Designing a minibinder for a Caudoviricetes DUF6475 domain-containing protein

An arginine stands out in the binding site of this target, a DUF6475 domain-containing protein from Caudoviricetes. Projecting from a helix, it offers the starting binder a salt bridge, hydrogen bonds and a long side chain to lean on.

Target sequence: MIDQDKAAFRDMMMAAGEVYGREITKPLLQMYFAALTQASIEQVQEAMMAHMQNPDSGQFFPKPADLIKQMIGTTKQQDAAIEDKAAIAWACIERDIRRIGSYGTLKLDDKQALATVKAMGGWQSICQTEISKMEWKRKEFIRMYETFERMPLDALPSSLPGLVELSEVKRSGPVALNNLALGLAKWKGRNDGE

Starting binder, 86 residues: SNKEKEESMANLYKIFESLLDPSKVNLSLEEILEILKKASPSLVFKVGEKLLNDPKYAGDDEAKYIIEVMQDIAIVVAIQIQQAQQ

Computed backbone of the complex, before any changes:
């Protein structure tokens, strides 16, 4: 969508809001416009109509992900497969948190799972998740993974380095120990801030 | 850094407040996008967790909806940024 489409997008969203009984505010419009900016206004309008006609999810005002599903043209079978892939991917991540930990390099055949962990703040960050917060981390992973499956990146990581691999890369002479300490701090800051 | 995370969290709370009550906080689209670009999706989820556990929003279905919308949009924005860097 382009700036010319903002009025048509607002009119569509306001009309949908009336159908579902949802108040459409300016900040909400801005958030939805930002999420859907890569689609044409025609694609977004068609997605809204398709969502309203969906007997399962069409009862509720669509979240951005619901409209993206309609624009990509995923079937019920494809959606179920994505949900199953996300659950399996999380099971692998949770297993590897226990088996490998933050010191080991994460390697998975599922490159989307690696991209998802990277977007969540990286391997060290997910390994440091408290047990009491693990269900929240699972929900975050599932939602992000499913979005990545629908909107895949061209360049995906093949592995996520652990603390051992990072320390080996930074060893190069008399300052290697200091570089290890700085490397650990940099990795933590990068995973949290980027 | 913890200071940068605290600033990003405060700004994410401003977005949430603007979505719940536009009269209290007024952010432009450019300000919202800048905040989301600096905040990782993980930080948006963390703010959402804190808001859901805040007694102020206990049983508040509208607040829950807004949190979920913020989380979806943060993921999509992160994807768009990554695609633009390829």
């Amino acid at each position: 969508m382009i700036d010319q489409d903002k009025a048509a997008f607002r009119d569509m969203m306001m009309a949908a809001g009336e159908v579902y009984g949802r108040e459409i505010t300016k900040p909400l419009l801005q958030m939805y416009f930002a999420a859907l900016t890569q689609a044409s206004i025609e694609q977004v309008q068609e997605a809204m109509m398709a969502h309203m006609q969906n007997p399962d999810s069409g009862q509720f005002f669509p979240k951005p992900a619901d409209l993206i599903k309609q624009m990509i043209g995923t079937t019920k079978q494809q959606d179920a497969a994505i949900e199953d892939k996300a659950a399996i991917a999380w099971a692998c991540i949770e297993r590897d948190i226990r088996r490998i930990g933050s010191y080991g390099t994460l390697k998975l055949d599922d490159k989307q799972a690696l991209a998802t962990v990277k977007a969540m703040g990286g391997w060290q960050s997910i390994c440091q998740t408290e047990i009491s917060k693990m269900e929240w981390k699972r929900k975050e992973f599932i939602r992000m993974y499913e979005t990545f499956e629908r909107m895949p990146l061209d360049a995906l990581p093949s592995s996520l380095p652990g603390l051992v691999e990072l320390s080996e890369v930074k060893r190069s002479g008399p300052v290697a120990l200091n570089n290890l300490a700085l490397g650990l701090a940099k990795w933590k800051g990068r995973n949290d801030g980027e | 850094s913890n200071k940068e995370k605290e600033e990003s969290m405060a700004n994410l709370y401003k977005i949430f407040e603007s979505l719940l009550d536009p009269s209290k906080v007024n952010l432009s689209l450019e300000e919202i996008l800048e905040i989301l670009k600096k905040a990782s999706p993980s930080l948006v989820f963390k703010v959402g967790e804190k808001l859901l556990n805040d007694p102020k929003y206990a049983g508040d279905d509208e607040a829950k909806y807004i949190i979920e919308v913020m989380q979806d949009i943060a993921i999509v924005v992160a994807i768009q940024i990554q695609q633009a860097q390829q």

All structures and outcomes here come from computation, with nothing measured in an experiment.

That arginine, Arg143, pairs with Asp72 on the binder's fourth helix, which supplies much of the interface. Binder helices 1 and 2 gather around target Met31, while helix 3 lies by target Trp136 and Glu140. Each candidate is made from the running best, initially the starting binder, and ranked against it.

1. What do E49K in helix 3 and Y65F in helix 4 do together? Prediction: binding strengthens, and both replacements enter the running best. Binder Lys49 stays against target Trp136 but lacks the glutamate's salt bridge to Lys133. Binder Phe65 gives up the tyrosine's hydrogen bond to target Tyr32, keeps Arg22 and gains Leu28 and Phe61. This largely nonpolar patch may prefer a ring without a hydroxyl, though this candidate alone cannot apportion the credit.

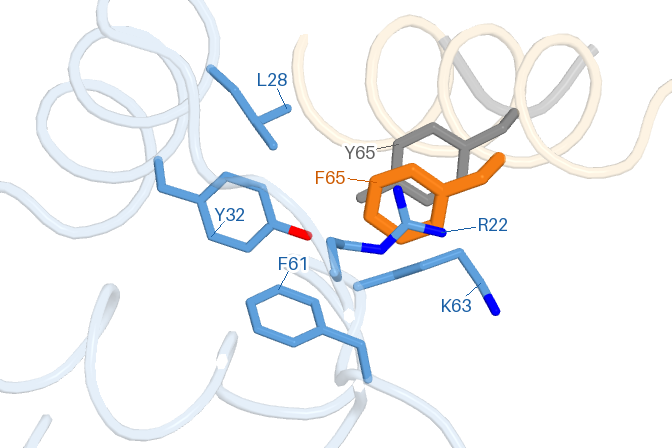
Y65F among target Arg22, Leu28, Tyr32 and Phe61, with the old side chain gray, the new one orange and target residues blue. Throughout, dashed lines are the polar contacts of just the one model drawn; the discussion ignores those that don't recur across predictions.

2. Does Q83K, near the end of helix 4, make a difference? Prediction: binding stays about the same, and the running best stands. The glutamine only grazes target Met151 and Leu153, whereas lysine rests against Leu153 and Leu156. The closer contact brings no evident benefit.

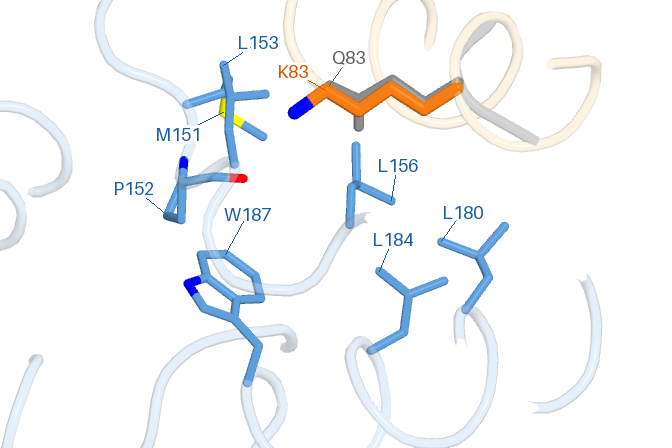
Q83K beside target Met151, Pro152, Leu153 and Leu156.

3. What follows from D61E in helix 4? Prediction: binding is essentially unchanged, so the binder keeps Asp61. Neither side chain has a lasting contact with the target, and the charge is the same.

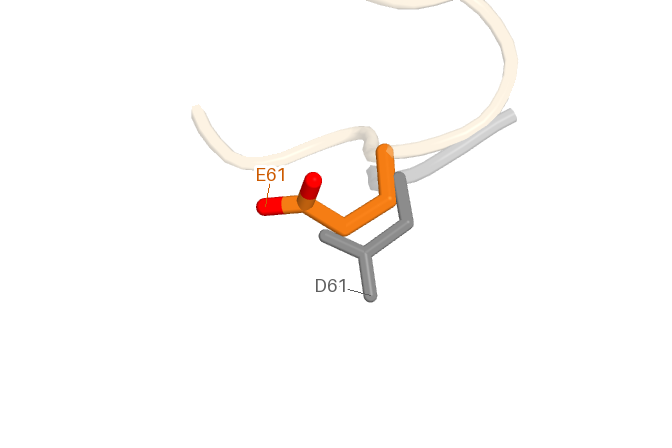
D61E, with no target residue near enough to draw.

4. How does the binder respond to L29I in helix 2 with F65Y? Prediction: binding weakens greatly, and the pair is dropped. In the running best, Leu29 touches target Gln30 and Phe65 sits among target Arg22, Leu28 and Phe61. The candidate cannot be placed reliably on the target, so its contacts cannot show which replacement is responsible.

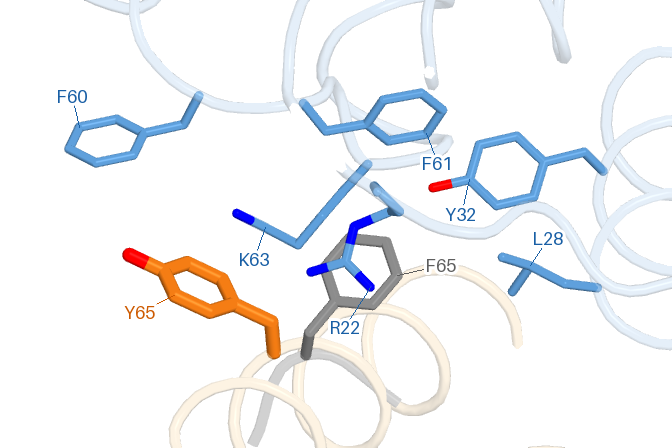
F65Y overlaid on the earlier pose, near target Arg22, Leu28, Tyr32 and Phe61.

5. What happens with V69M, in the middle of helix 4? Prediction: binding is much weaker, and Val69 stays. Methionine retains the valine's contacts with target Tyr32 and Pro64 and also reaches Leu28, but binder Leu33 loses target Ala34. The longer side chain may crowd a snug spot and disturb packing elsewhere.

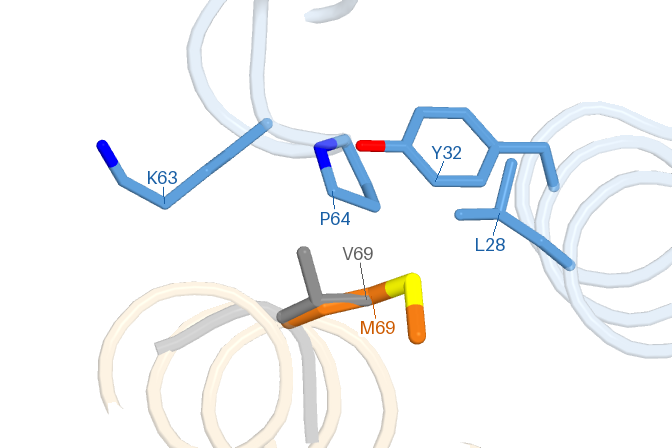
V69M among target Leu28, Tyr32, Lys63 and Pro64.

6. What does L29I do alone? Prediction: binding hardly changes, and the replacement is not kept. Isoleucine touches target Gln30, as leucine does, and adds Met31. This tolerance points to F65Y as the likely cause of the loss in candidate 4.

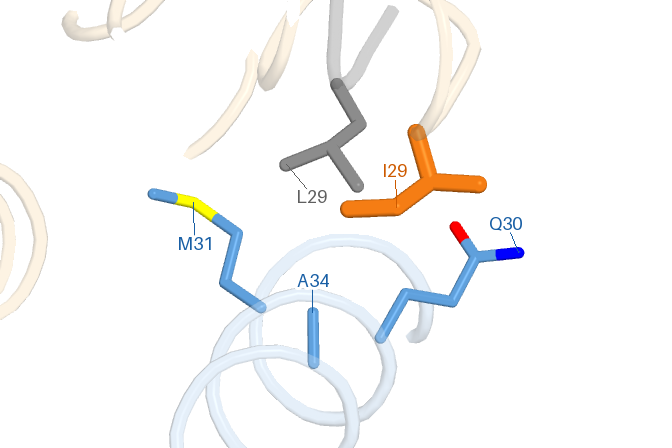
L29I next to target Gln30, Met31 and Ala34.

7. How does F65Y fare alongside A78V, also in helix 4? Prediction: the pair sharply weakens binding, and neither is carried forward. Binder Ala78 merely brushes target Ala119, while Phe65 is well seated in its patch. The candidate has no trustworthy bound arrangement, and the valine's own effect remains unknown.

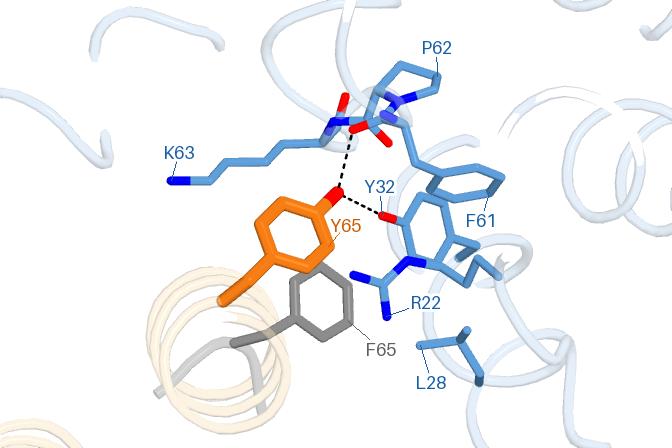
F65Y with target Arg22, Leu28, Tyr32 and Phe61.

8. What comes of V69E? Prediction: binding weakens severely, so Val69 remains. No dependable pose emerges. The valine lies against target Tyr32 and Pro64, and a glutamate there would probably pay heavily for shedding the water around its charge.

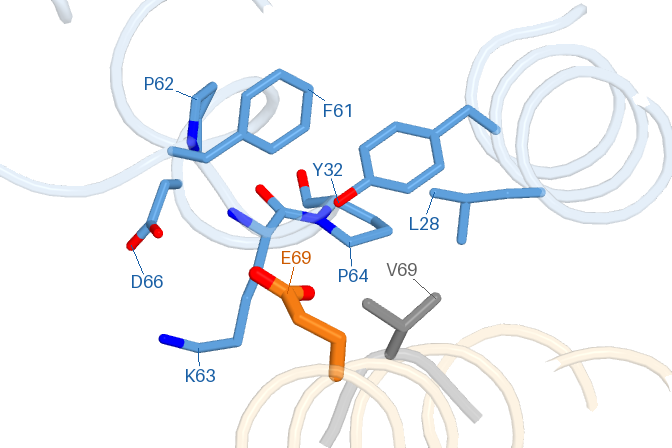
V69E overlaid on the earlier pose, near target Leu28, Tyr32, Lys63 and Pro64.

9. What about S18A in helix 1 with I73M in helix 4? Prediction: binding is about level, and the running best is unchanged. Alanine loses the serine's faint touch on target Pro27. Binder Met73 keeps target Met31 but trades Pro64 for Ala34 and Ala35. Elsewhere, binder Val69 gains target Leu28, while binder Leu33 and Ile79 lose target Ala34 and Thr147, respectively. The gains and losses may cancel.

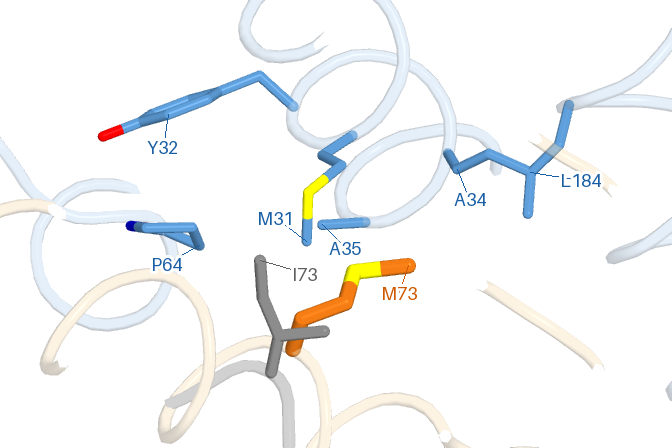
I73M among target Met31, Ala34, Ala35 and Pro64.

10. How does Q80I, late in helix 4, compare? Prediction: it weakens binding and is set aside. The glutamine just reaches target Gln38, whereas isoleucine meets Leu156. The binder shifts, and its Leu33 parts from target Ala34, suggesting that the new hydrophobic contact comes at the expense of the overall fit.

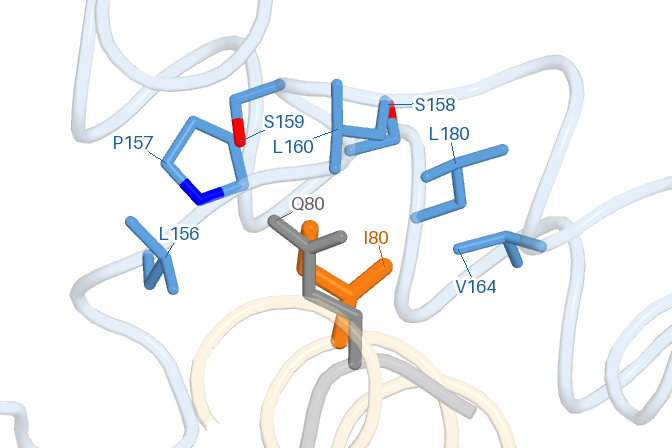
Q80I near target Leu156, Pro157 and Leu160.

11. What is the effect of L19Y in helix 1 with K37Q in helix 2? Prediction: binding becomes far weaker, and both are discarded. Binder Leu19 nestles against target Pro27 and Met31, while binder Lys37 has no steady partner on the target. The bulky tyrosine is therefore the likelier cause, but the candidate's placement is uncertain and neither replacement is tested alone.

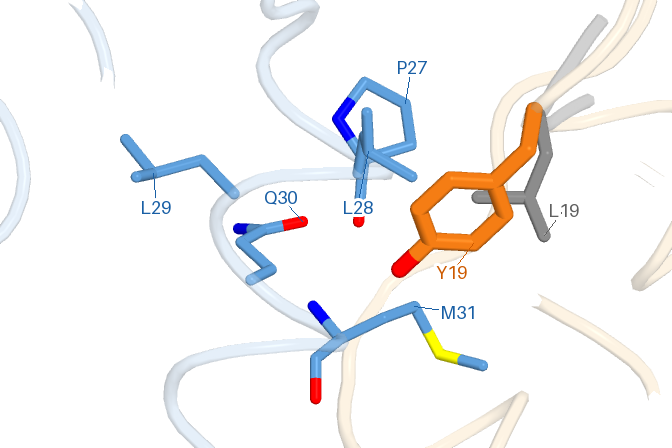
L19Y overlaid on the earlier pose, near target Pro27, Leu28 and Met31.

12. What does F65Y do by itself? Prediction: it greatly weakens binding, and Phe65 is retained. Adding the hydroxyl is enough to turn a defined fit against target Arg22, Leu28 and Phe61 into an uncertain pose, and it could account for candidates 4 and 7. The starting binder does accommodate Tyr65 alongside Glu49, so the size of the penalty may depend on having Lys49.

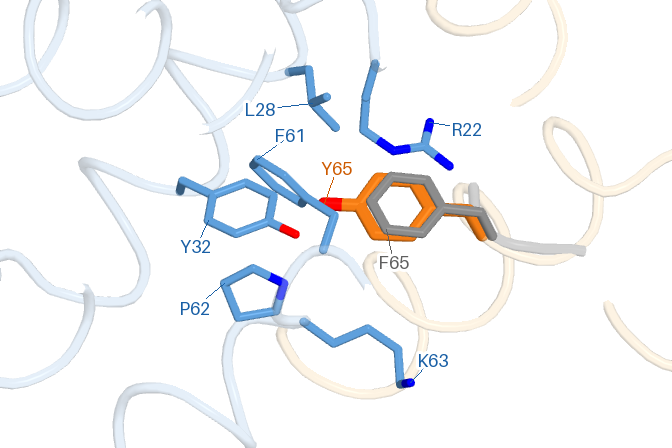
F65Y superimposed on the earlier pose, with target Arg22, Leu28, Tyr32 and Phe61.

13. And F65P? Prediction: binding falls steeply, and the running best stands. The candidate finds no convincing position on the target. Proline removes the aromatic ring and lacks the backbone amide hydrogen that a helix uses, so both packing and helix shape may suffer.

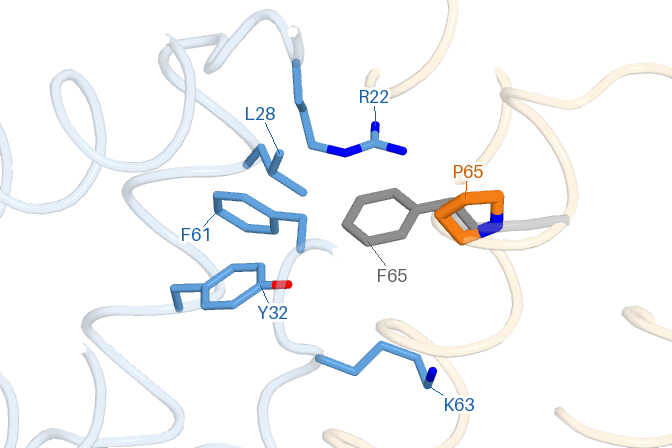
F65P overlaid on the earlier pose, near target Arg22, Leu28 and Phe61.

14. What results from I75K in helix 4? Prediction: binding weakens, so Ile75 stays. Isoleucine spans target Met144 and Thr147, but lysine holds only Met144 and the binder moves. Binder Gln83 gains a hydrogen bond to target Gln38, yet binder Pro41, Lys49 and Ile79 lose target Met144, Trp136 and Thr147, respectively. A charge seems ill suited to this fairly nonpolar stretch.

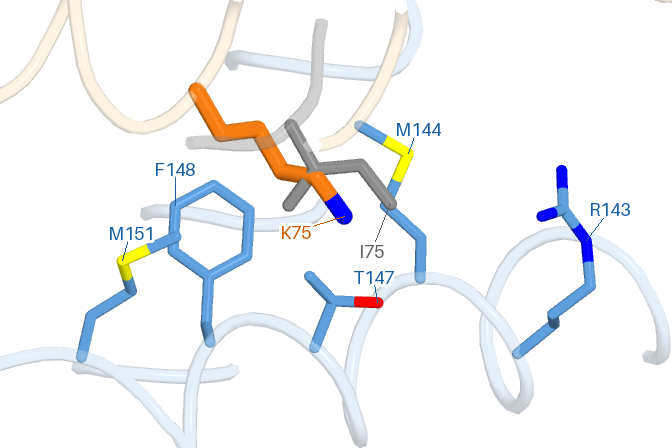
I75K facing target Arg143, Met144 and Thr147.

15. How does I73V turn out? Prediction: it strengthens binding and joins the running best. Valine keeps target Met31 and Pro64 and adds Ala35. Binder helix 2 also adjusts: its Leu29 gains target Phe33, its Leu36 gains target Met31, and its Ile32 moves from target Met31 to Gln30. Since methionine also reaches Ala35 in candidate 9, the benefit may owe more to a smaller side chain letting its neighbors settle.

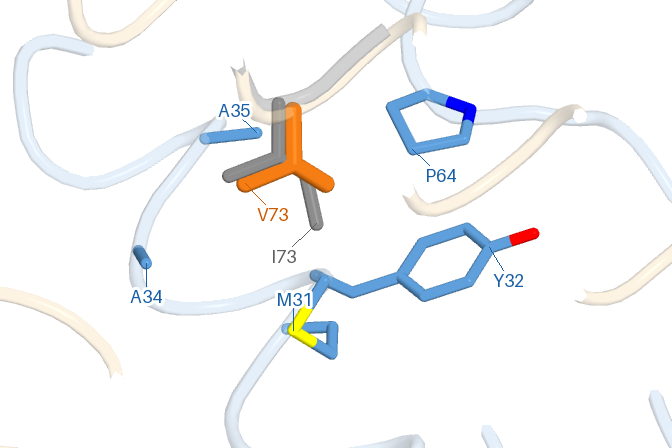
I73V among target Met31, Ala35 and Pro64.

16. Does S28N, in the loop before helix 2, alter anything? Prediction: binding is much the same, and Ser28 is kept. Serine and asparagine both only skim target Gln30.

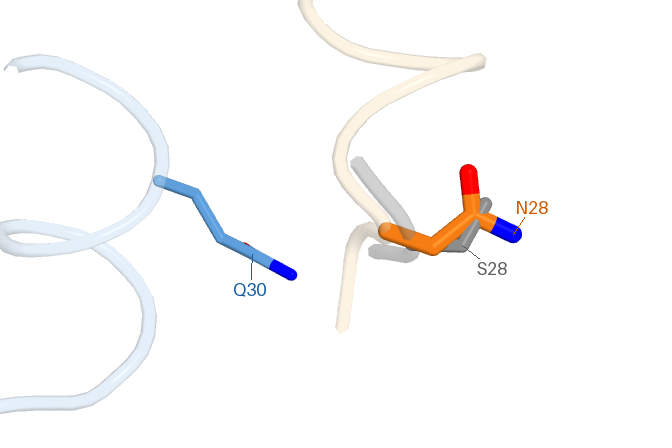
S28N beside target Gln30.

17. What happens with F65L? Prediction: binding weakens drastically, and Phe65 stays. In the running best its ring lies against target Arg22 and Phe61, while the leucine candidate has no reliable pose. Being hydrophobic is apparently not enough, and the ring's size and flatness probably matter too.

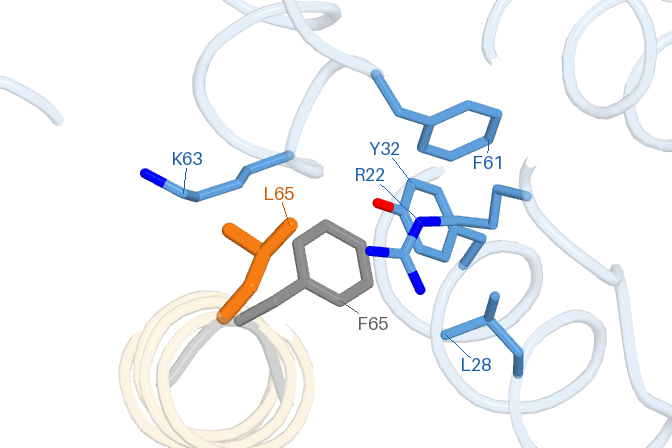
F65L overlaid on the earlier pose, near target Arg22, Leu28 and Phe61.

18. What does Q83K do in a binder carrying Val73? Prediction: binding strengthens, and the replacement is kept. Here binder Gln83 hydrogen-bonds to target Gln38 and touches Leu153. Lysine keeps Leu153 but bonds to the backbone of target Pro152 instead. That bond is absent in candidate 2, so I73V may seat the binder in a way that lets lysine reach the carbonyl.

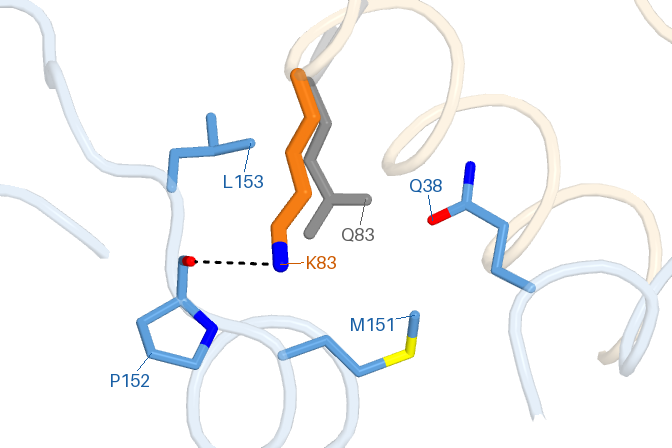
Q83K with target Gln38, Met151, Pro152 and Leu153.

The best design overall is candidate 18, which carries E49K, Y65F, I73V and Q83K and is predicted to bind far more strongly than the start.

Final binder: SNKEKEESMANLYKIFESLLDPSKVNLSLEEILEILKKASPSLVFKVGKKLLNDPKYAGDDEAKFIIEVMQDVAIVVAIQIQKAQQ

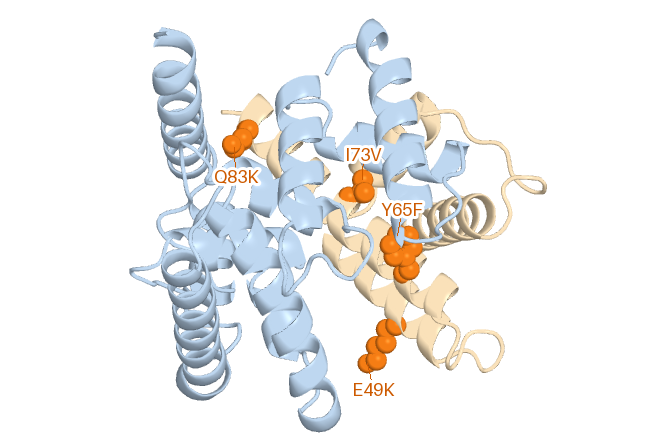
The final complex, with the target pale blue, the binder pale orange and the side chains changed by E49K, Y65F, I73V and Q83K as orange spheres.

The predictions favor a binder whose fourth helix presents closely fitted nonpolar side chains. They call for phenylalanine at binder position 65 against target Arg22, Leu28 and Phe61, valine at 69 against target Tyr32 and Pro64, valine at 73 against target Met31 and Ala35, and isoleucine at 75 against target Met144 and Thr147. Lysine at 83 is favored once Val73 is present, while Lys49 is carried along without a test of its own.

Around this core, the modelled interface keeps binder Leu19 on target Pro27 and Met31. It also keeps salt bridges from binder Glu62, Glu68 and Asp72 to target Arg22, Lys63 and Arg143, respectively, though no candidate probes them. Conservative replacements at binder positions 28, 29 and 61 matter little. The predictions argue against tyrosine, leucine or proline at 65, methionine or glutamate at 69, lysine at 75, isoleucine at 80 and, less certainly, tyrosine at 19.